Student: The target is a DUF3954 domain-containing protein from Bacillaceae: MVKTNIENMTAEIDLMKNCLYVVKDGQITAVSAPVSGYGEYTAIWKDGKVLDILKNERVRLMGQEAI

The starting nanobody, numbered sequentially, is: DVQLVESGGGLVQAGGSLRVSCAASGRTSSIESMGWFRQAPGKEREFVAAIDWGDGSLYYADSVKGRFTISRDSAKNTVYLQMNSLKPEDTAVYYCAAVAVVEDDPYYDLLVRFYWGQGTQVTVSS

Predicted structure:
């Protein structure tokens, strides 16, 4: 559960929740991990603000132990 | 997807009273708190008062304590700021603000967003 403070324009996030947090124009958006648990997310910026998150899910094939 | 509309501003003599209101519409079930900020010409926007939607806690800037009262009508998603003992220093555009939290949005795990109204002018003459 997120706790907010309107006076200070802040919010507290739960450190036990694994996700990507994007802050833009007074908004927090939490973006979940790929369903497989593996992938790469790319932030596309415009005018100093995040416009898009491109999601690439990675499927680890058997016998692939490297990062 | 939350809209805030202020009303009730105007001209009042020092020592007088005025009540401003802010009506919220749209996705109002996600609102966690609402409040008021103000901005005088040439100054930064400053906090005035807020009310927590969950437990009803009230918060006031020191400069308005004892003079201003925030209240709500949850049936109408409306907050009020009763301003008493007004001073020329209270002259400003008064902005309504809301914080919304959505945790089960189909596109996001969590969305926290601050919303602003367009403001209503309060002018206190001496």
């Amino acid at each position: 559960m997120v706790k907010t403070n309107i006076e200070n324009m802040t919010a507290e996030i739960d450190l036990m929740k694994n996700c990507l947090y994007v802050v833009k124009d007074g908004q927090i958006t939490a973006v979940s991990a790929p369903v497989s648990g593996y992938g790469e997310y790319t932030a596309i910026w415009k005018d100093g603000k995040v416009l898009d998150i491109l999601k690439n899910e990675r499927v680890r094939l058997m016998g692939q132990e490297a990062i | 997807d939350v809209q805030l509309v202020e009303s009730g501003g105007g001209l009042v003599q020092a020592g007088g009273s005025l009540r401003v209101s802010c009506a919220a519409s749209g996705r109002t079930s996600s609102i966690e708190s609402m409040g008021w900020f103000r901005q005088a010409p040439g100054k930064e926007r400053e906090f005035v008062a807020a009310i927590d939607w969950g437990d009803g806690s009230l918060y006031y800037a020191d400069s308005v304590k004892g003079r201003f009262t925030i209240s709500r009508d949850s049936a109408k998603n409306t907050v009020y700021l009763q301003m008493n003992s007004l001073k020329p220093e209270d002259t400003a555009v008064y902005y309504c603000a809301a914080v919304a939290v959505v945790e089960d949005d189909p596109y996001y795990d969590l969305l926290v967003r601050f919303y602003w109204g367009q403001g209503t002018q309060v002018t206190v003459s001496s």

All structures and binding effects here are predictions from computer models, not measurements.

Does E32D with L111T improve complementarity with the target?

Tutor: No, predicted binding is about unchanged. In CDR1, D32 hydrogen-bonds to target T4, which E32 only grazes. In CDR3, T111 rests against target Q27 as leucine does. The starting design remains the current lead.

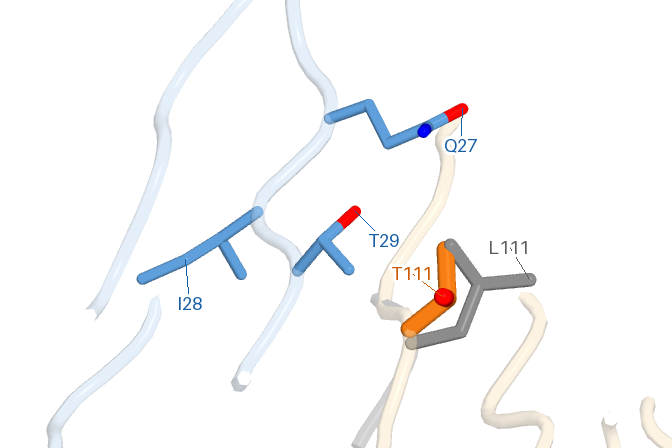
L111T beside target Q27, I28 and T29, with the old side chain gray, the new one orange and target residues blue. Throughout, dashed lines are the polar contacts of just the one model drawn; the text follows the consensus of the predictions, so the two can differ.

Student: Is D109N with F114W likely to make the binder stickier?

Tutor: No, likely unchanged. In the current lead's CDR3, D109 hydrogen-bonds to target A30 and S32, while F114 lies against target I6 and M9. The mutant's pose is uncertain, so its contacts cannot explain the tie.

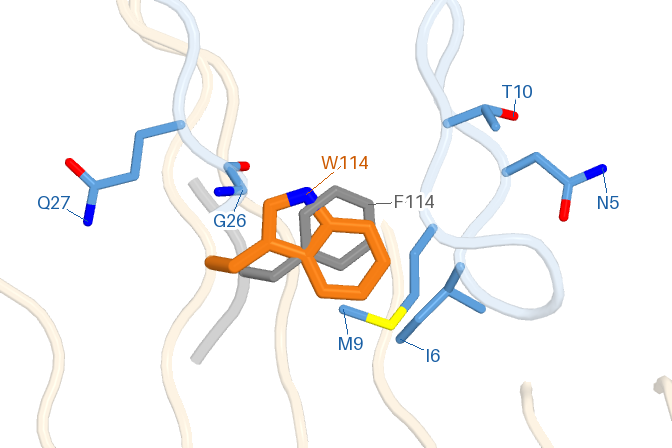
F114W near target I6, M9 and G26.

Student: S33T plus Y108R: good idea or bad idea for binding?

Tutor: Neither, really: predicted binding holds steady. T33's extra methyl lets CDR1 pack against target I6, and CDR3's R108 keeps tyrosine's contact with target T29. Binder V112 gains target T4, while binder L110 loses its packing against target A30.

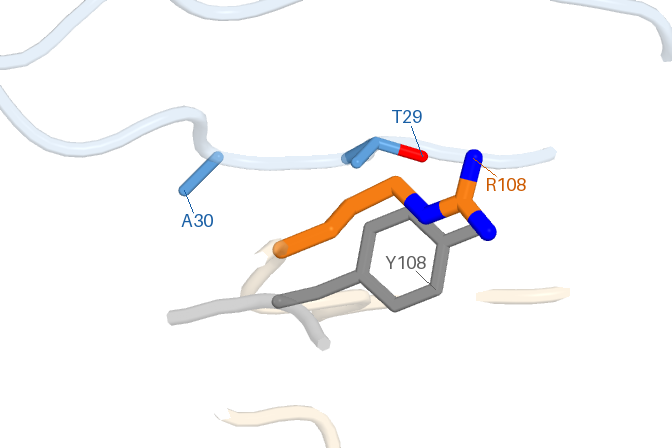
Y108R beside target T29 and A30.

Student: Does E103Q with L110S, both in CDR3, improve the fit?

Tutor: No, predicted binding worsens. E103 only skims the target, but L110 packs against target V2 and A30. Small, polar serine may leave that nonpolar patch uncovered, though the mutant has no dependable pose and neither mutation is isolated.

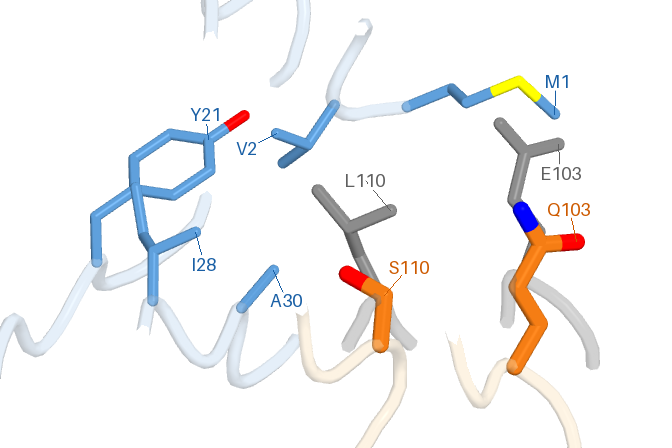
L110S and E103Q with target M1, V2, Y21 and A30.

Student: Are Y108W and R113A likely to add stickiness?

Tutor: No, likely about the same. The larger W108 reaches target V31 as well as T29, and binder F114 picks up target T10. In CDR3, A113 still touches target Q27, suggesting that arginine's length and charge are dispensable.

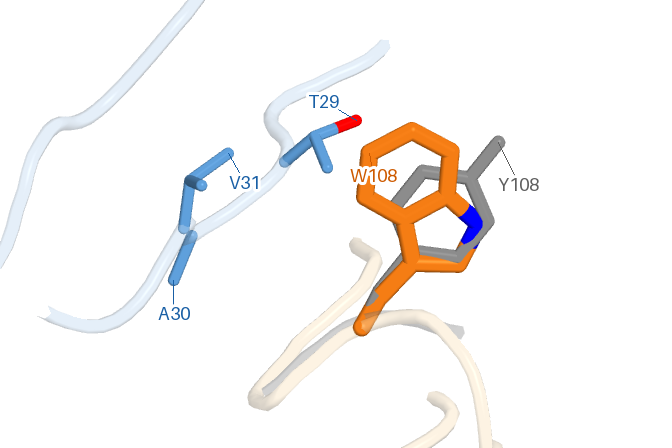
Y108W beside target T29, A30 and V31.

Student: A100S with Y108V: good or bad for binding?

Tutor: Neither; predicted affinity stays level. A100, in CDR3, has no consistent target contact, and Y108 leans on target T29. The mutant cannot be placed reliably, but another tie hints that position 108 is tolerant.

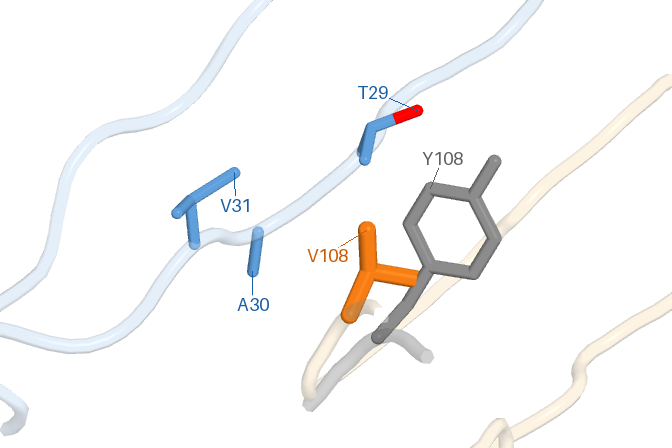
Y108V near target T29, A30 and V31.

Student: Do Y107D and L110F improve complementarity?

Tutor: Yes, predicted binding improves. Y107, in CDR3, has no steady partner, whereas D107 forms a salt bridge with target K55 and backbone hydrogen bonds to target K55 and S32. F110 keeps leucine's contacts with target V2 and A30, and its ring also reaches target Y21. Either could drive the gain, and both enter the current lead.

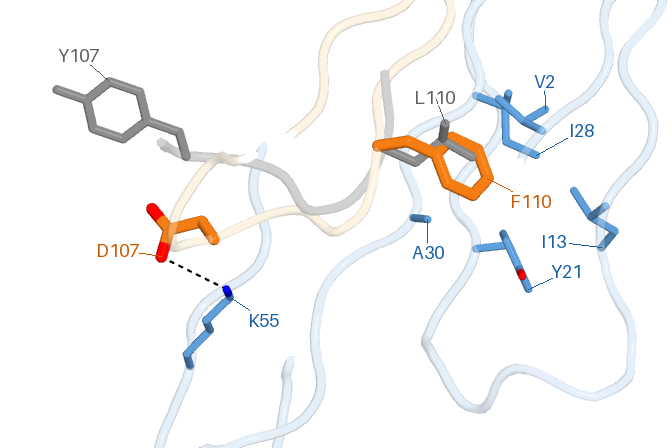
L110F and Y107D with target V2, Y21, A30 and K55.

Student: Is G35E with F110L likely to be stickier?

Tutor: No, likely far less sticky, and with no settled pose. G35, in CDR1, sits just off target I6, where glutamate may be too bulky or polar. Returning to leucine at 110 presumably also gives up target Y21.

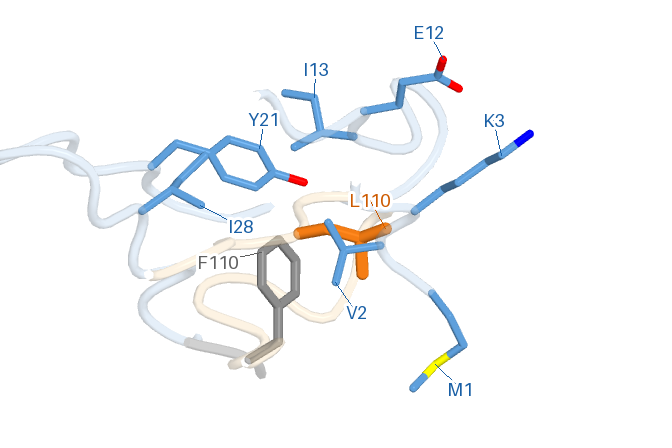
F110L, overlaid on the earlier design's pose, near target V2, I13 and Y21.

Student: And G35R with F110L: good idea or bad?

Tutor: Bad idea; predicted binding drops sharply, again without a clear pose. Both charges fare poorly at 35, which could mean crowding near target I6, but the shared F110L prevents a firm conclusion.

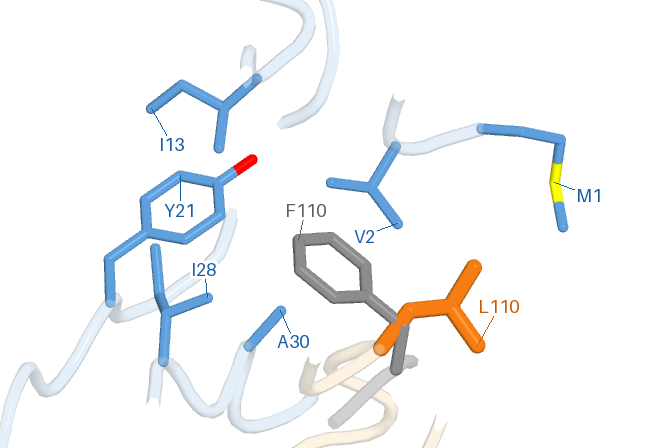
F110L, laid onto the earlier design's pose, near target V2, Y21 and A30.

Student: Does Y108K with F114Y give a better match to the target?

Tutor: No, modelled binding worsens. Y114 adds hydrogen bonds to the backbone of target N5 and T10, but K108 loses tyrosine's packing on target T29 and V31. Binder D107 also loses its salt bridge, and binder D109 its backbone bond with target A30. Those losses may outweigh the new bonds.

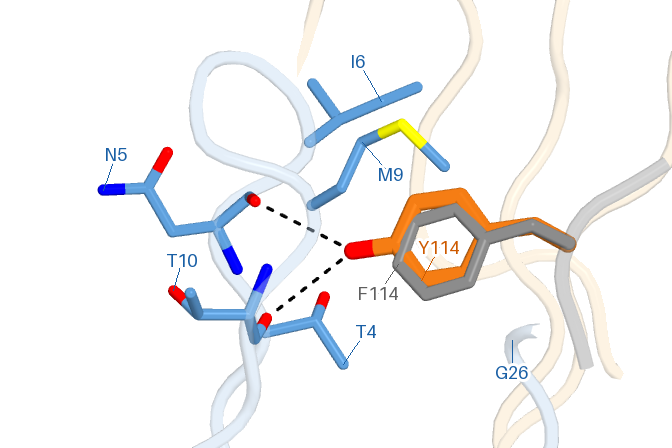
F114Y among target N5, I6, M9 and T10.

Student: Are L111F and F114M likely to make it stickier?

Tutor: No, likely less sticky. L111 lies against target Q27 and T29, and F114 against target I6 and M9. Flexible methionine may cover that greasy surface less well than a ring, but the mutant's placement is too uncertain to tell.

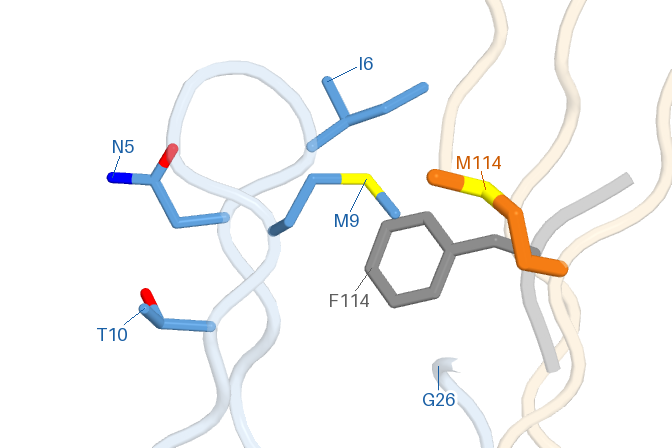
F114M near target I6, M9 and T10.

Student: L111I plus R113T: good or bad?

Tutor: Good idea; predicted affinity rises. I111 keeps the packing on target Q27 and T29. T113 touches target Q27 as arginine does and adds a hydrogen bond to it, while binder F114 gains target T10. Both new residues are beta-branched, which may steady this stretch of CDR3 as it pairs with a target strand. Both join the current lead.

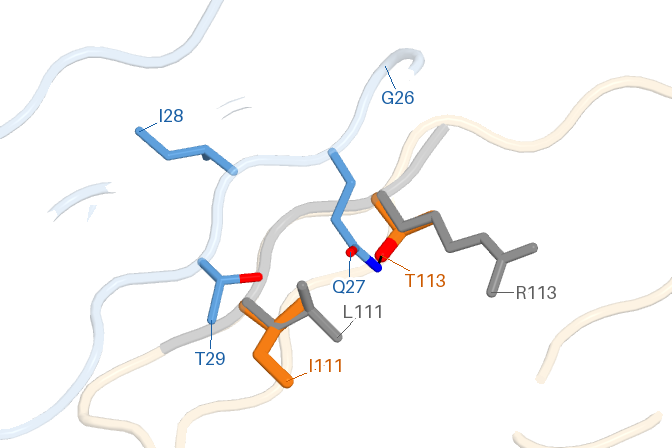
L111I and R113T beside target Q27, I28 and T29.

Student: Does V99I with Y108V improve complementarity?

Tutor: Yes, computed binding improves. In CDR3, isoleucine's extra carbon extends position 99 from target T4 and I6 to M9. V108 retains target T29 and V31 without a ring. Packing shifts nearby: binder S33 and A50 replace F37 and F114 against target I6, and binder A97 meets target M9. Y108V ties in its earlier pairing, which hints at I99 without isolating it. The current lead takes both.

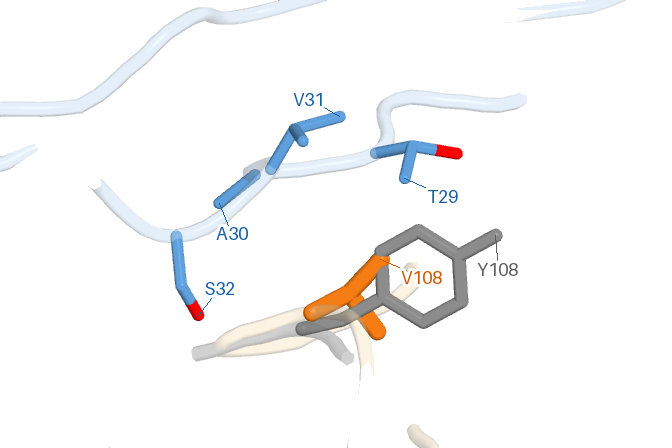
Y108V beside target T29, V31 and S32.

Student: Is D109Q with V112T likely to increase stickiness?

Tutor: No, likely much less sticky. Neutral Q109 loses aspartate's salt bridge to target K17 and hydrogen bonds to target S32, despite new contacts with target N18 and C19. In CDR3's paired stretch, T112 hydrogen-bonds to target I28's backbone but loses valine's packing on target T4 and I28. A hydroxyl may suit that spot poorly, though either mutation could be responsible.

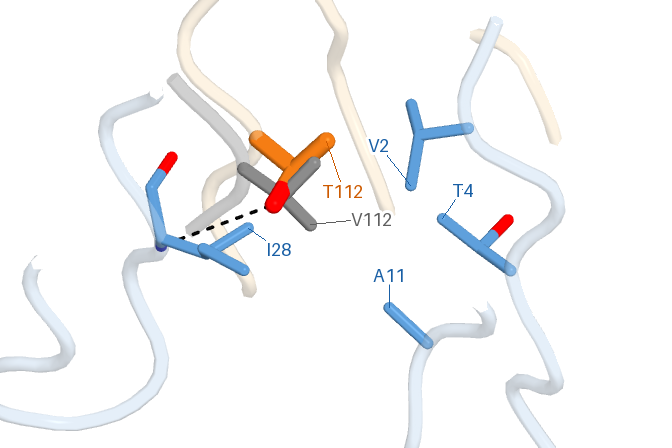
V112T among target V2, T4 and I28.

Student: E103D with T113S: good idea or bad?

Tutor: Neither; predicted binding barely moves. Position 103 goes from brushing target M1 and V2 to no stable contact. S113 loses the packing on target Q27 but keeps the hydrogen bond, so threonine's methyl seems optional. The current lead stays.

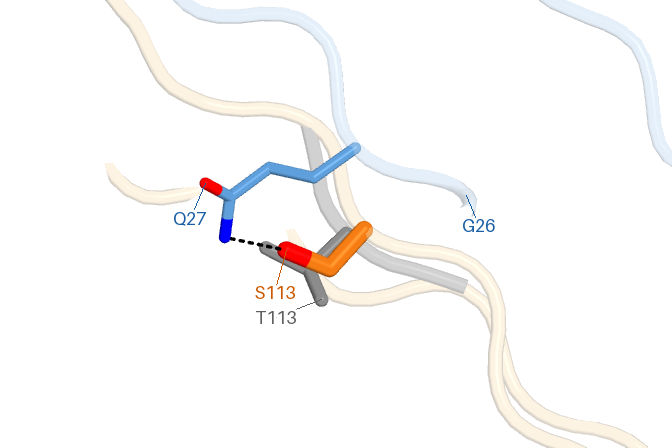
T113S beside target G26 and Q27.

Student: Do I99Y and D107N improve the fit?

Tutor: No, predicted binding worsens greatly. N107 keeps the backbone bond to target K55 but, being uncharged, loses the salt bridge. Y99 touches the same target residues as isoleucine, yet binder S33, A50 and A97 lose their packing, perhaps because the ring props the surfaces apart. The two effects cannot be separated.

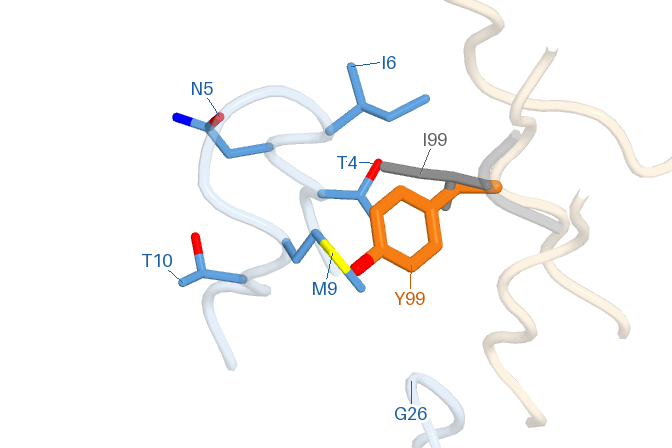
I99Y among target T4, I6 and M9.

Student: Is E32L with F110L likely to be stickier?

Tutor: No, likely far less sticky, with no trustworthy pose. In the current lead, E32 hydrogen-bonds to target T4, which leucine's side chain cannot do. Every F110L mutant falls steeply, suggesting the ring matters, though each carries a second mutation.

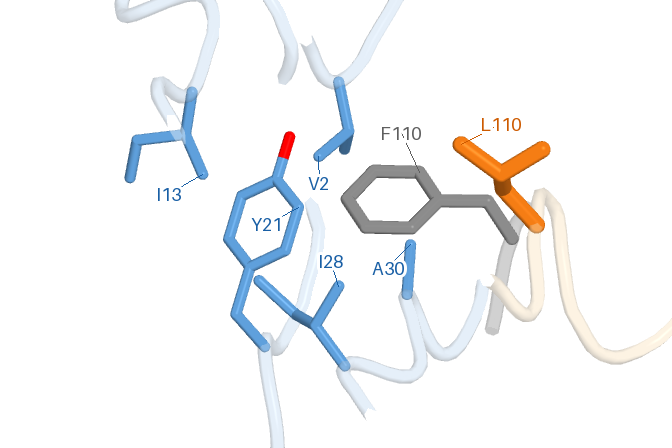
F110L near target V2, Y21 and A30.

Student: V101I with F114Y: good or bad for binding?

Tutor: Bad idea; predicted binding drops a long way. In CDR3, I101 packs on target V2 and T4, which valine only grazes, and Y114 adds a hydrogen bond to target T10's backbone. However, binder S33 loses target I6 and binder I99 loses target M9. The contacts hardly explain so large a fall, although both F114Y mutants do worse.

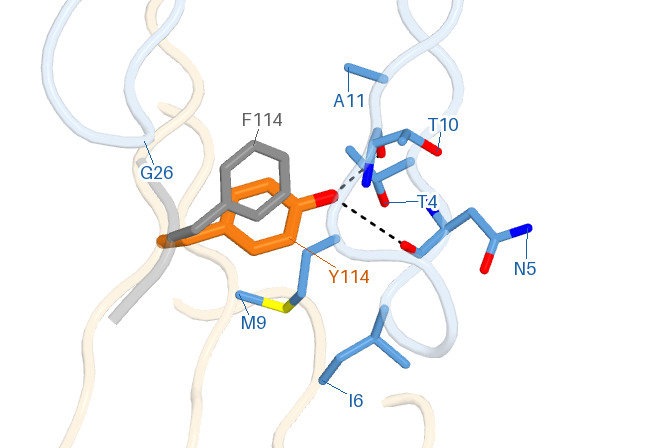
F114Y among target M9, T10 and G26.

Student: Which design comes out best overall?

Tutor: The one carrying V99I, Y107D, Y108V, L110F, L111I and R113T. It is predicted to bind far better than the start, with moderate confidence in its interface: DVQLVESGGGLVQAGGSLRVSCAASGRTSSIESMGWFRQAPGKEREFVAAIDWGDGSLYYADSVKGRFTISRDSAKNTVYLQMNSLKPEDTAVYYCAAIAVVEDDPDVDFIVTFYWGQGTQVTVSS

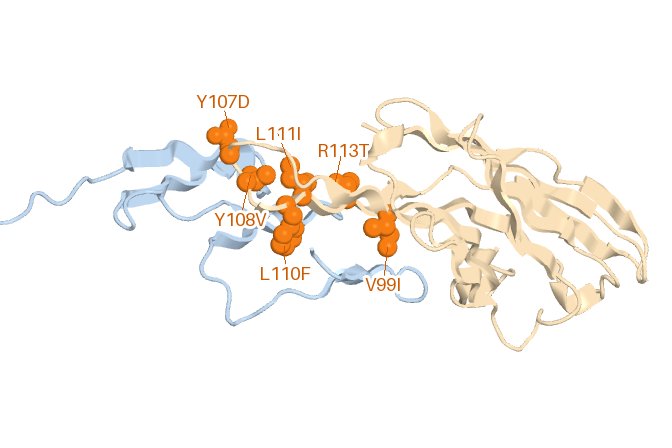
The final complex, with the target pale blue, the binder pale orange and side chains that differ from the start as orange spheres.

Student: What does this target want from a binder?

Tutor: The predictions favor a CDR3 that runs alongside a target strand, with binder 110, 112 and 114 pairing backbone to backbone with target A30, I28 and G26. Their side chains are best nonpolar: phenylalanine at 110 for target V2 and Y21, valine at 112 for target V2, T4 and I28, and phenylalanine at 114 for target M9 and T10. Binder I99 covers target I6 and M9, with framework F37 and W116 also meeting target M9.

They also favor aspartates at binder 107 and 109, facing target K55 and K17, a small hydroxyl residue at 113 for target Q27, and compact, branched residues at 108 and 111, though 108 accepts several alternatives.

The predictions argue against large charged residues at binder 35, tyrosine at 99 or 114, polar residues at 110 or 112, shrinking F110, and neutralizing the aspartates in the final design. Because every mutant pairs two mutations, each preference remains an inference.